# Shaping a minibinder for ribonuclease VapC

The target was the ribonuclease VapC, or possibly one domain of it. Its binding site was a mostly helical surface, with exposed aromatic and aliphatic side chains among a few polar and charged ones.

The target sequence was: MRGGSAETSTRQSTRTCPTVSGDSPADRGLIDTNIVIHLAALDPQELPEEMVISAVTLAELSAGPHHTDDPAERARRTSVLQHTEATFDPLPFDAEAARAFGLITGAVLVAGRTTRRRIADLMIASVAHANRLPLYTTNPGDFTGLVDLVSIRPVRRP

The starting binder, with 66 residues and three helices, was: QSEEKEEFEEYAEEFLDALEELLGGDDDEDAEFVKELKEMMKEYQDDYGGFPEFFEKVMKKLLAKQ

This is the structural model for those sequences.
Amino acid sequence: MRGGSAETSTRQSTRTCPTVSGDSPADRGLIDTNIVIHLAALDPQELPEEMVISAVTLAELSAGPHHTDDPAERARRTSVLQHTEATFDPLPFDAEAARAFGLITGAVLVAGRTTRRRIADLMIASVAHANRLPLYTTNPGDFTGLVDLVSIRPVRRP
Amino acid sequence: QSEEKEEFEEYAEEFLDALEELLGGDDDEDAEFVKELKEMMKEYQDDYGGFPEFFEKVMKKLLAKQ
């Protein structure tokens, strides 16, 4: 019986709880690297009011220009990196994130085999866990098995 | 202080152990990489204050390996 408010409220009225307008709880969310890359094409209503990135995302973006031989693509990746650096102040991967990484690794290994290609995703999830932030991603399937540790918020791909 | 140093080493070792498990197979290259990271960890004297710098070096090496 949870009539909501305190121990007793009348029922026919809408429950009046001094619920924070926490229909949107934290307003902050950690966005993954793919969201940063495709940001202009995504629906802003699916994104957090305050978008936060991790230092892991910045490291991934910094590596991107070095992984293409096409000068136009290199220029595009460099532009994304420069804009990201100007727009965000990333959360560090610190000792609390490292502790979370151990916990998250254990959960993933129990659920099944994982690959080295997911390591950056798991490190991003670790920063989210350490900071108690929801993680926004266009690839929620990459985080199956972590729902008890990290709040996963799917974002539709463009 | 020795307490703070022990905490840094504990967290760094746990991180490196987890990373080693995720790298998965015991390729000689992956084992050597983790060994290198464990040696690099010993160069850091700070506990919590040194971890972001340690991690940044780890990330650069990890991404360069790809």
């Amino acid at each position: 019986m949870r009539g909501g408010s305190a121990e007793t409220s009348t029922r026919q009225s809408t429950r009046t709880c001094p619920t924070v307008s926490g229909d949107s709880p934290a307003d902050r969310g950690l966005i993954d690297t793919n969201i940063v890359i495709h940001l202009a094409a995504l629906d802003p209503q699916e994104l957090p009011e305050e978008m936060v990135i991790s230092a892991v995302t910045l490291a991934e973006l910094s590596a991107g220009p070095h992984h293409t031989d096409d000068p136009a693509e290199r220029a595009r990746r460099t532009s994304v990196l420069q804009h990201t650096e100007a727009t965000f102040d990333p959360l560090p991967f610190d000792a609390e994130a490292a502790r979370a990484f151990g916990l998250i690794t254990g959960a993933v290994l129990v659920a099944g085999r994982t690959t080295r290609r997911r390591i950056a995703d798991l490190m991003i999830a670790s920063v989210a866990h350490a900071n108690r932030l929801p993680l926004y991603t266009t690839n929620p399937g990459d985080f199956t098995g972590l729902v008890d540790l990290v709040s996963i918020r799917p974002v539709r791909r463009p | 202080q020795s307490e703070e140093k022990e905490e840094f080493e504990e967290y760094a070792e746990e991180f490196l152990d987890a990373l080693e498990e995720l790298l998965g197979g015991d390729d000689d290259e992956d084992a050597e990489f983790v060994k290198e990271l464990k040696e690099m960890m010993k160069e850091y004297q700070d506990d919590y204050g040194g971890f972001p710098e340690f991690f940044e070096k780890v990330m650069k090496k990890l991404l360069a390996k790809q």

All structures and outcomes here were predictions, with no affinity measurements behind them. Each step was compared with the reference, meaning the best design up to that point.

## The contact faces of helices 1 and 3

The first step changed Y to F at position 11 in binder helix 1 and L to A at position 63 in helix 3. It was predicted to be neutral, so the starting design remained the reference. F11 lay against target A95 and R99 as tyrosine had, suggesting that the hydroxyl was dispensable there. Leucine had rested on target A59, E60 and A63, while alanine only grazed target A63 and H67.

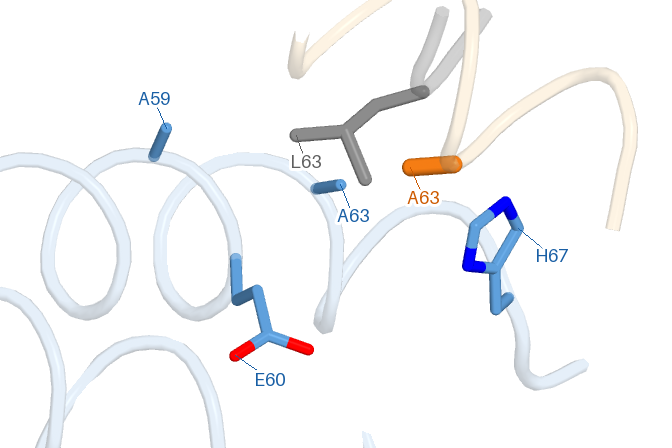
L to A at position 63, with the old side chain gray, the new one orange, and target A59, E60, A63 and H67 blue. Throughout, dashed lines are the polar contacts of just the one model drawn; only those that persist from model to model count as bonds in the text.

Next came F to R at position 15 and L to E at position 22, both in helix 1. This variant was expected to be a far weaker binder and could not be placed reliably. F15 had covered target F93, A98, F101 and M123, and L22 had met target F101, T105, I119 and L122. Burying charges against that largely nonpolar surface was probably costly.

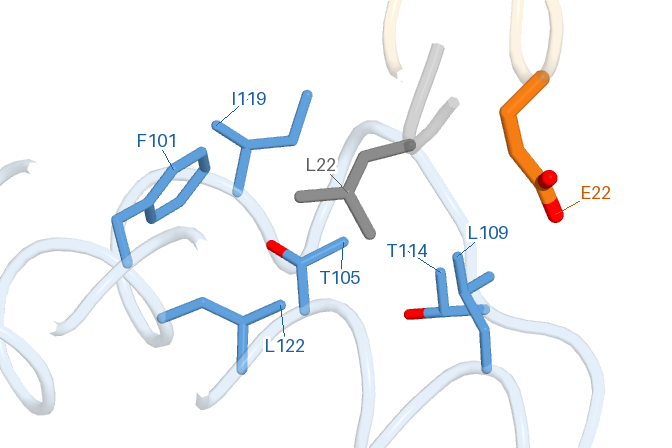
L to E at position 22, overlaid on the earlier pose, with target F101, T105, L109, T114, I119 and L122.

Changing A to Q at position 18 in helix 1 and D to N at loop position 27 was predicted to be deleterious. Alanine had fitted against target F101 and T105, whereas glutamine met G102 and T105, perhaps because it needed more room. N27 no longer brushed target R116. Binder L22 also lost target F101, and binder D30 lost its salt bridge to R116.

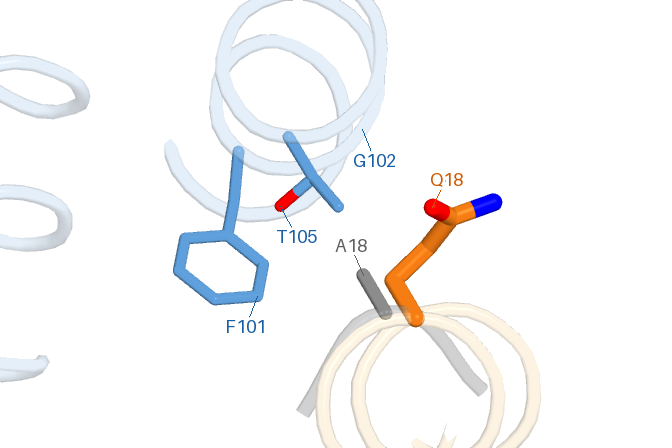
A to Q at position 18, with target F101, G102 and T105.

Step four combined F to M at position 15 with D to N at position 30 in helix 2. The result was expected to be a stronger binder and became the reference. Methionine kept target F93, A98 and F101 but gave up M123, and asparagine gave up the bridge to target R116. Nearby, binder L19 moved from target I119 to F101. A flexible nonpolar side chain may have let the helix settle better, though neither substitution was tested alone.

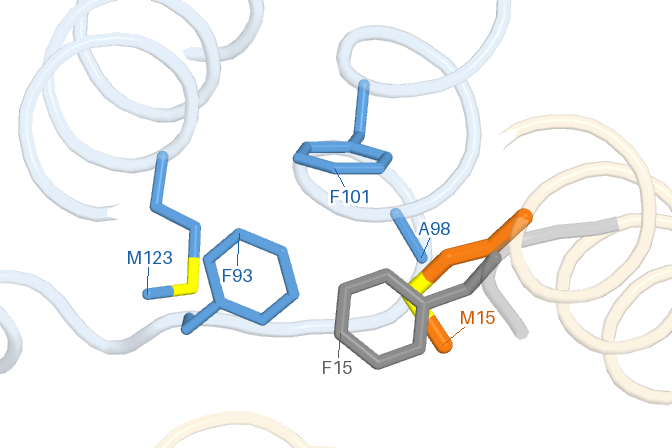
F to M at position 15, with target F93, A98, F101 and M123.

In helix 3, E to R at position 56 and L to Y at position 62 were together predicted to be strongly deleterious. Before, E56 had skimmed target F93, and L62 had leaned on target I119 and M123. Afterward no dependable pose emerged, so the contacts could not show whether reversed charge or added bulk was responsible.

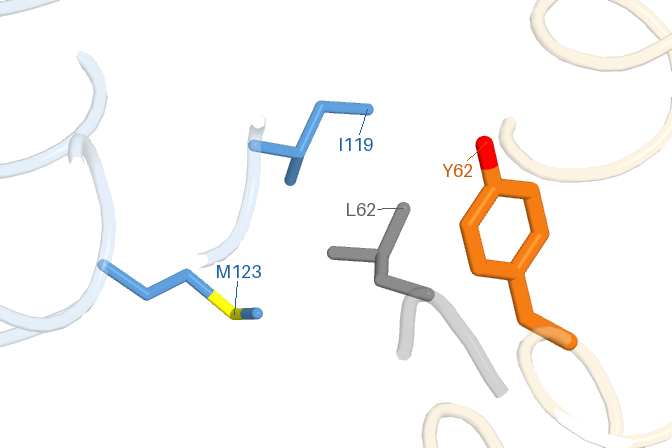
L to Y at position 62, overlaid on the earlier pose, with target I119 and M123.

In helix 1, E to I at position 14 and A to S at position 18 were together predicted to be beneficial, and both entered the reference. Isoleucine reached target R99, where glutamate had made no lasting contact. Serine touched target F101 as well as alanine's partner, T105. The pose shifted, with binder E10 forming a salt bridge to R99 and binder Y11 a hydrogen bond to the backbone of target F93. Isoleucine plausibly suited the arginine's hydrocarbon stem, while serine stayed small enough for a close approach.

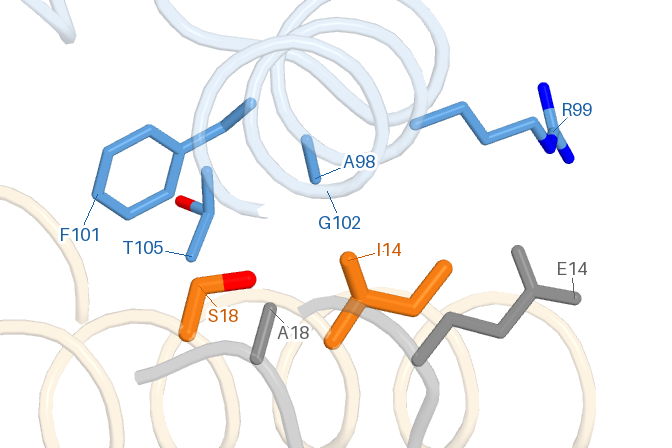
A to S at position 18 and E to I at position 14, with target A98, R99, F101, G102 and T105.

## Helix 3 and the loop leading into it

With G to N at loop position 49 and L to Y at position 62, the design was expected to be a stronger binder, and it became the reference. Position 49 stayed off the target, and tyrosine lay on target I119 as leucine had. Binder Y11, M15 and F51 picked up target R99, F101 and F93, respectively, while the previous step's salt bridge and hydrogen bond disappeared. Tyrosine was evidently acceptable in this background, although the gain could not be assigned to either substitution.

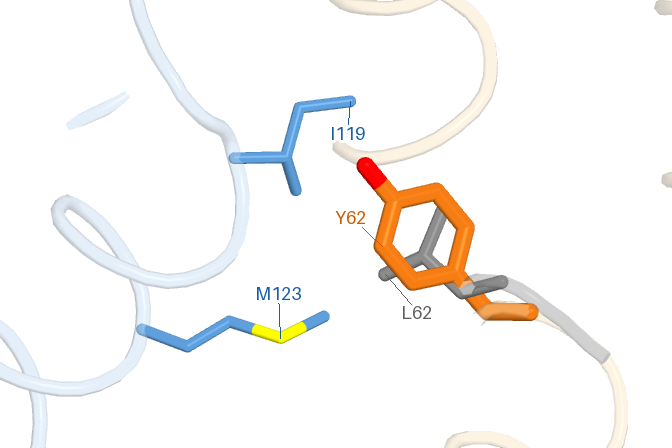
L to Y at position 62, with target I119 and M123.

Step eight, D to S at loop position 47 with E to R at position 56, was predicted to be deleterious. Neither position held a steady target contact before or after, though binder P52 lost target D94. Both substitutions made the binder less negative, but the contacts offered no clear explanation.

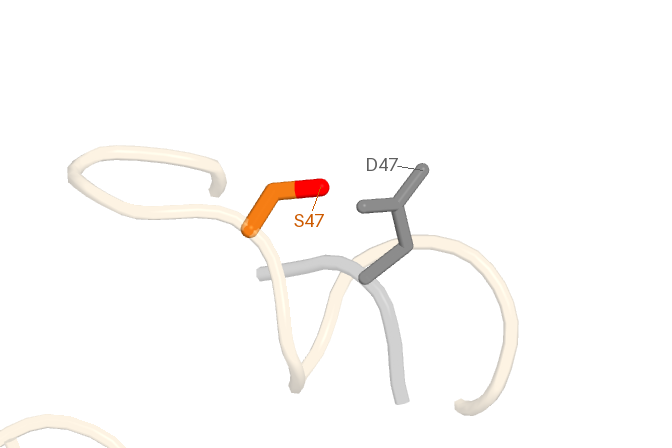
D to S at position 47, with no target residue near enough to draw.

Substituting F to L at position 33 in helix 2 and P to E at position 52 in helix 3 was expected to give a much weaker binder. Proline had nestled against target P92 and D94, while glutamate only brushed P92 and F93, possibly repelled by the aspartate. Binder F55 also lost target M123. Position 33 stayed off the target, but its smaller side chain could have loosened the binder's own fold.

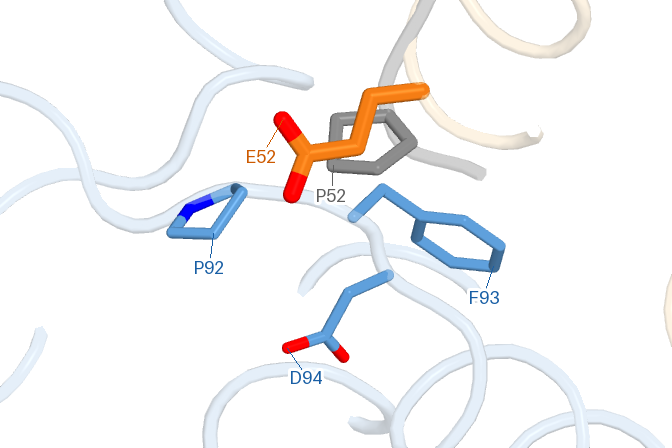
P to E at position 52, with target P92, F93 and D94.

## Along the target helix from A95 to L109

The pairing of S to N at position 18 with F to K at position 51 in helix 3 was predicted to be highly deleterious. In a shifted pose, asparagine gave up serine's contact with target F101 and formed hydrogen bonds to target T105 and the G102 backbone. Phenylalanine had spanned target F93, D94, A95 and A98, but lysine found no steady partner. The new hydrogen bonds apparently did not make up for the lost packing.

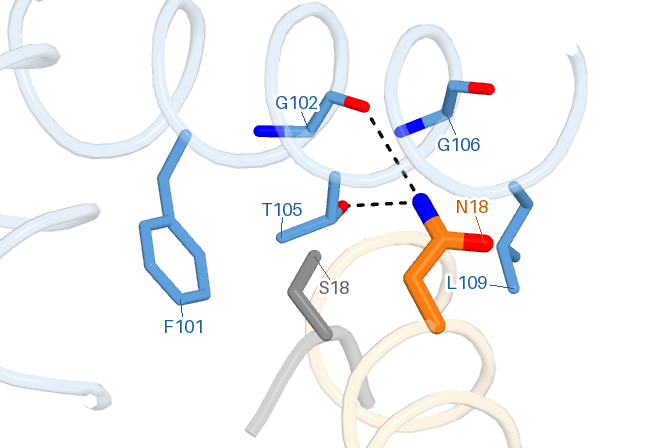
S to N at position 18, with target F101, G102, T105, G106 and L109.

After E to I at position 21 in helix 1 and K to M at position 57 in helix 3, a weaker binder was expected. Isoleucine added target T105 to glutamate's contact with L109, and position 57 remained away from the target. However, binder P52 lost target D94, and binder M59 lost target A59. The local gain may have come at the expense of helix 3's fit.

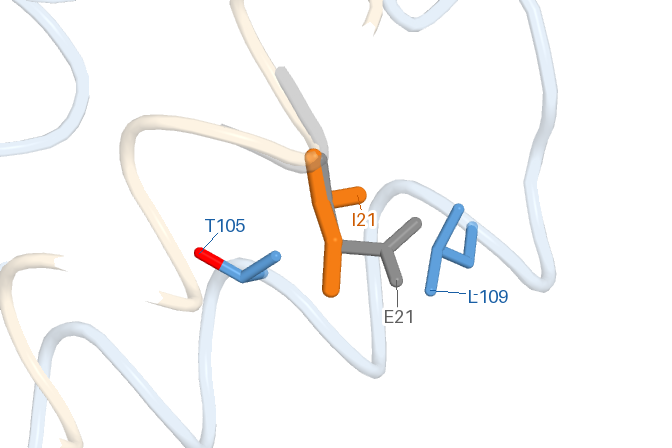
E to I at position 21, with target T105 and L109.

## The periphery: helix 2 and the loops

Step twelve changed D to E at position 28 in helix 2 and D to S at position 47, and was predicted to be deleterious. Neither position engaged the target in either form, though binder F51 slipped off target A95. Both variants carrying S47 had now fallen behind, which hinted at an indirect role for the aspartate without isolating it.

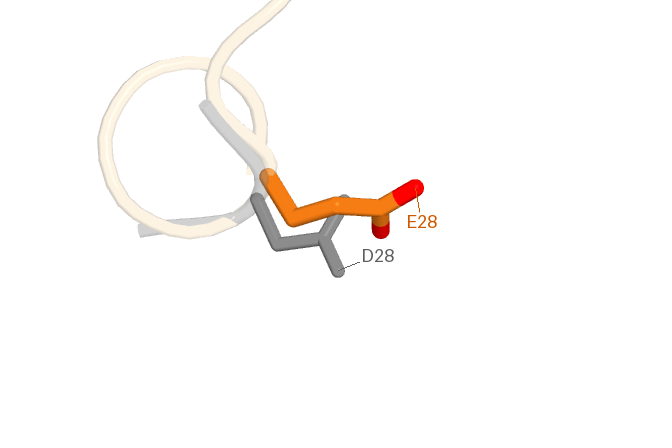
D to E at position 28, with no target residue close enough to show.

For D to E at loop position 26 with Q to L at position 45 in helix 2, the predicted effect was neutral, and the reference was retained. Old and new side chains alike made no persistent target contact, consistent with tolerant positions outside the interface.

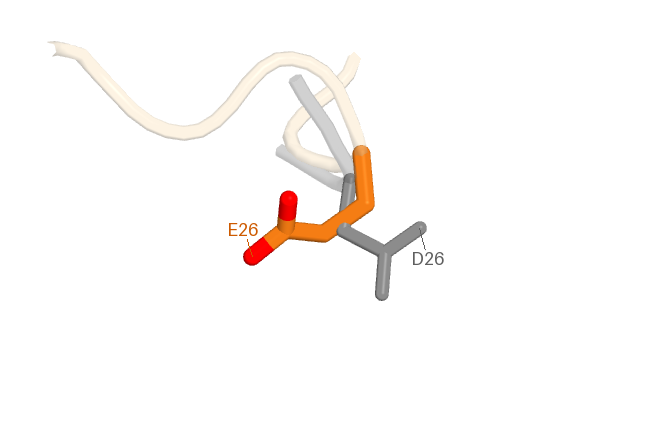
D to E at position 26, with no target residue within drawing range.

When D to E at position 26 was joined instead by E to R at position 56, the pair was predicted to be strongly deleterious. Neither position held the target before or after, and binder F51's loss of target A95 hardly explained so large a drop. Suspicion fell on R56, since every variant carrying it had fared worse and E26 had just been tolerated.

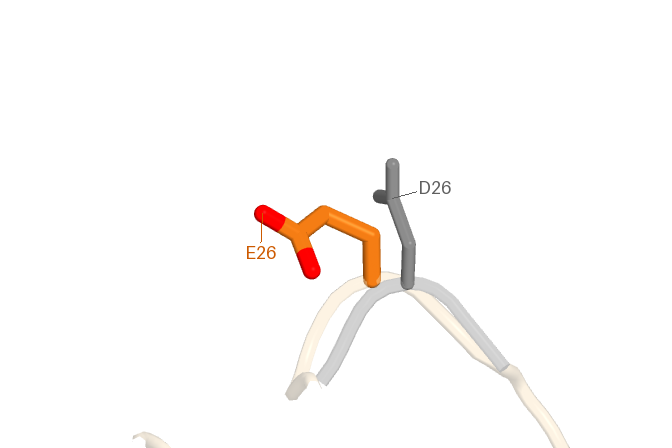
D to E at position 26, with no target residue near enough to appear.

## Target I119 and the surface around A98

Changing L to S at position 19 and L to F at position 23, both in helix 1, was expected to produce a far weaker binder. Both leucines had pressed against target I119, and the variant had no reliable pose. Serine probably removed useful nonpolar surface, and phenylalanine may have crowded what remained.

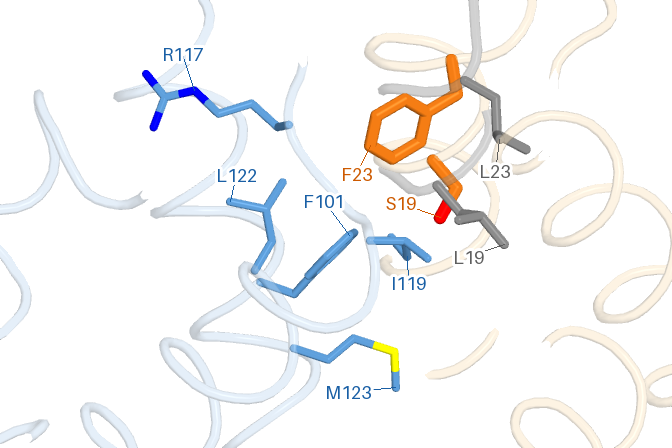
L to F at position 23 and L to S at position 19, overlaid on the earlier pose, with target F101, R117, I119, L122 and M123.

The substitutions I to V at position 14 and F to P at position 51 were jointly predicted to be deleterious. Valine settled on target A98, where isoleucine had only skimmed A98, R99 and G102. Proline kept none of phenylalanine's packing on target F93, D94, A95 and A98. That loss seemed the likelier cause, even though binder Y11 moved onto F93 and D94.

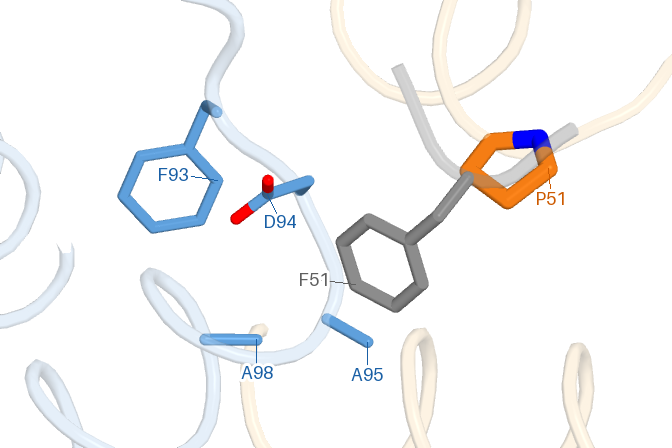
F to P at position 51, with target F93, D94, A95 and A98.

Step seventeen changed I to E at position 14 and S to A at position 18, and a much weaker binder was expected. I14 had lightly touched target A98, R99 and G102, and S18 had sat against target F101 and T105. With the original residues restored, the binder could not be placed with confidence. Step five had also combined E14 and A18 with Y62 and lost its pose, so the tyrosine may have depended on the helix 1 substitutions.

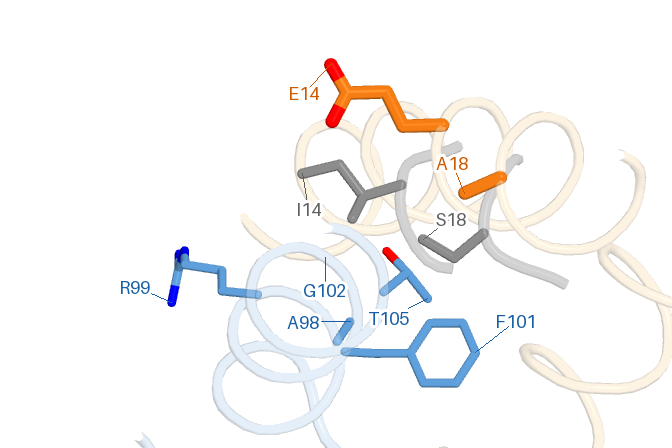
S to A at position 18 and I to E at position 14, overlaid on the earlier pose, with target A98, R99, F101, G102 and T105.

## The interface as a whole

The best design came from step seven and was expected to be a far stronger binder than the start. It carried E to I at position 14, F to M at position 15, A to S at position 18, D to N at position 30, G to N at position 49 and L to Y at position 62.

Its sequence was: QSEEKEEFEEYAEIMLDSLEELLGGDDDENAEFVKELKEMMKEYQDDYNGFPEFFEKVMKKYLAKQ

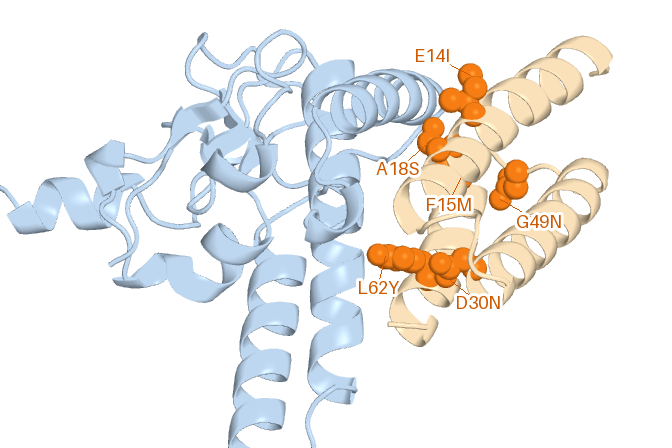
The final complex, with the target pale blue, the binder pale orange, and side chains that differ from the start as orange spheres.

The predictions favored a largely nonpolar face shared by two binder helices. On helix 1, that meant an aromatic residue at 11 against target A95 and R99, isoleucine at 14, methionine at 15 against target F93 and F101, and a small residue at 18 beside target F101 and T105. Leucines at 19, 22 and 23 gathered around target I119.

On helix 3, the favored arrangement put F51 and P52 over the target's P92 to D94 loop, F55 and M59 on target M123, and Y62 on target I119, the last in company with I14 and S18. Position 63 appeared more forgiving.

The predictions disfavored variants with charges at binder positions 15, 22, 51 or 52, larger amides at 18, serine at 19 with phenylalanine at 23, proline at 51, serine at 47 or arginine at 56. Because substitutions came in pairs, each individual preference remained an inference. Overall, well-fitted packing appeared to matter more to predicted binding than any particular salt bridge or hydrogen bond.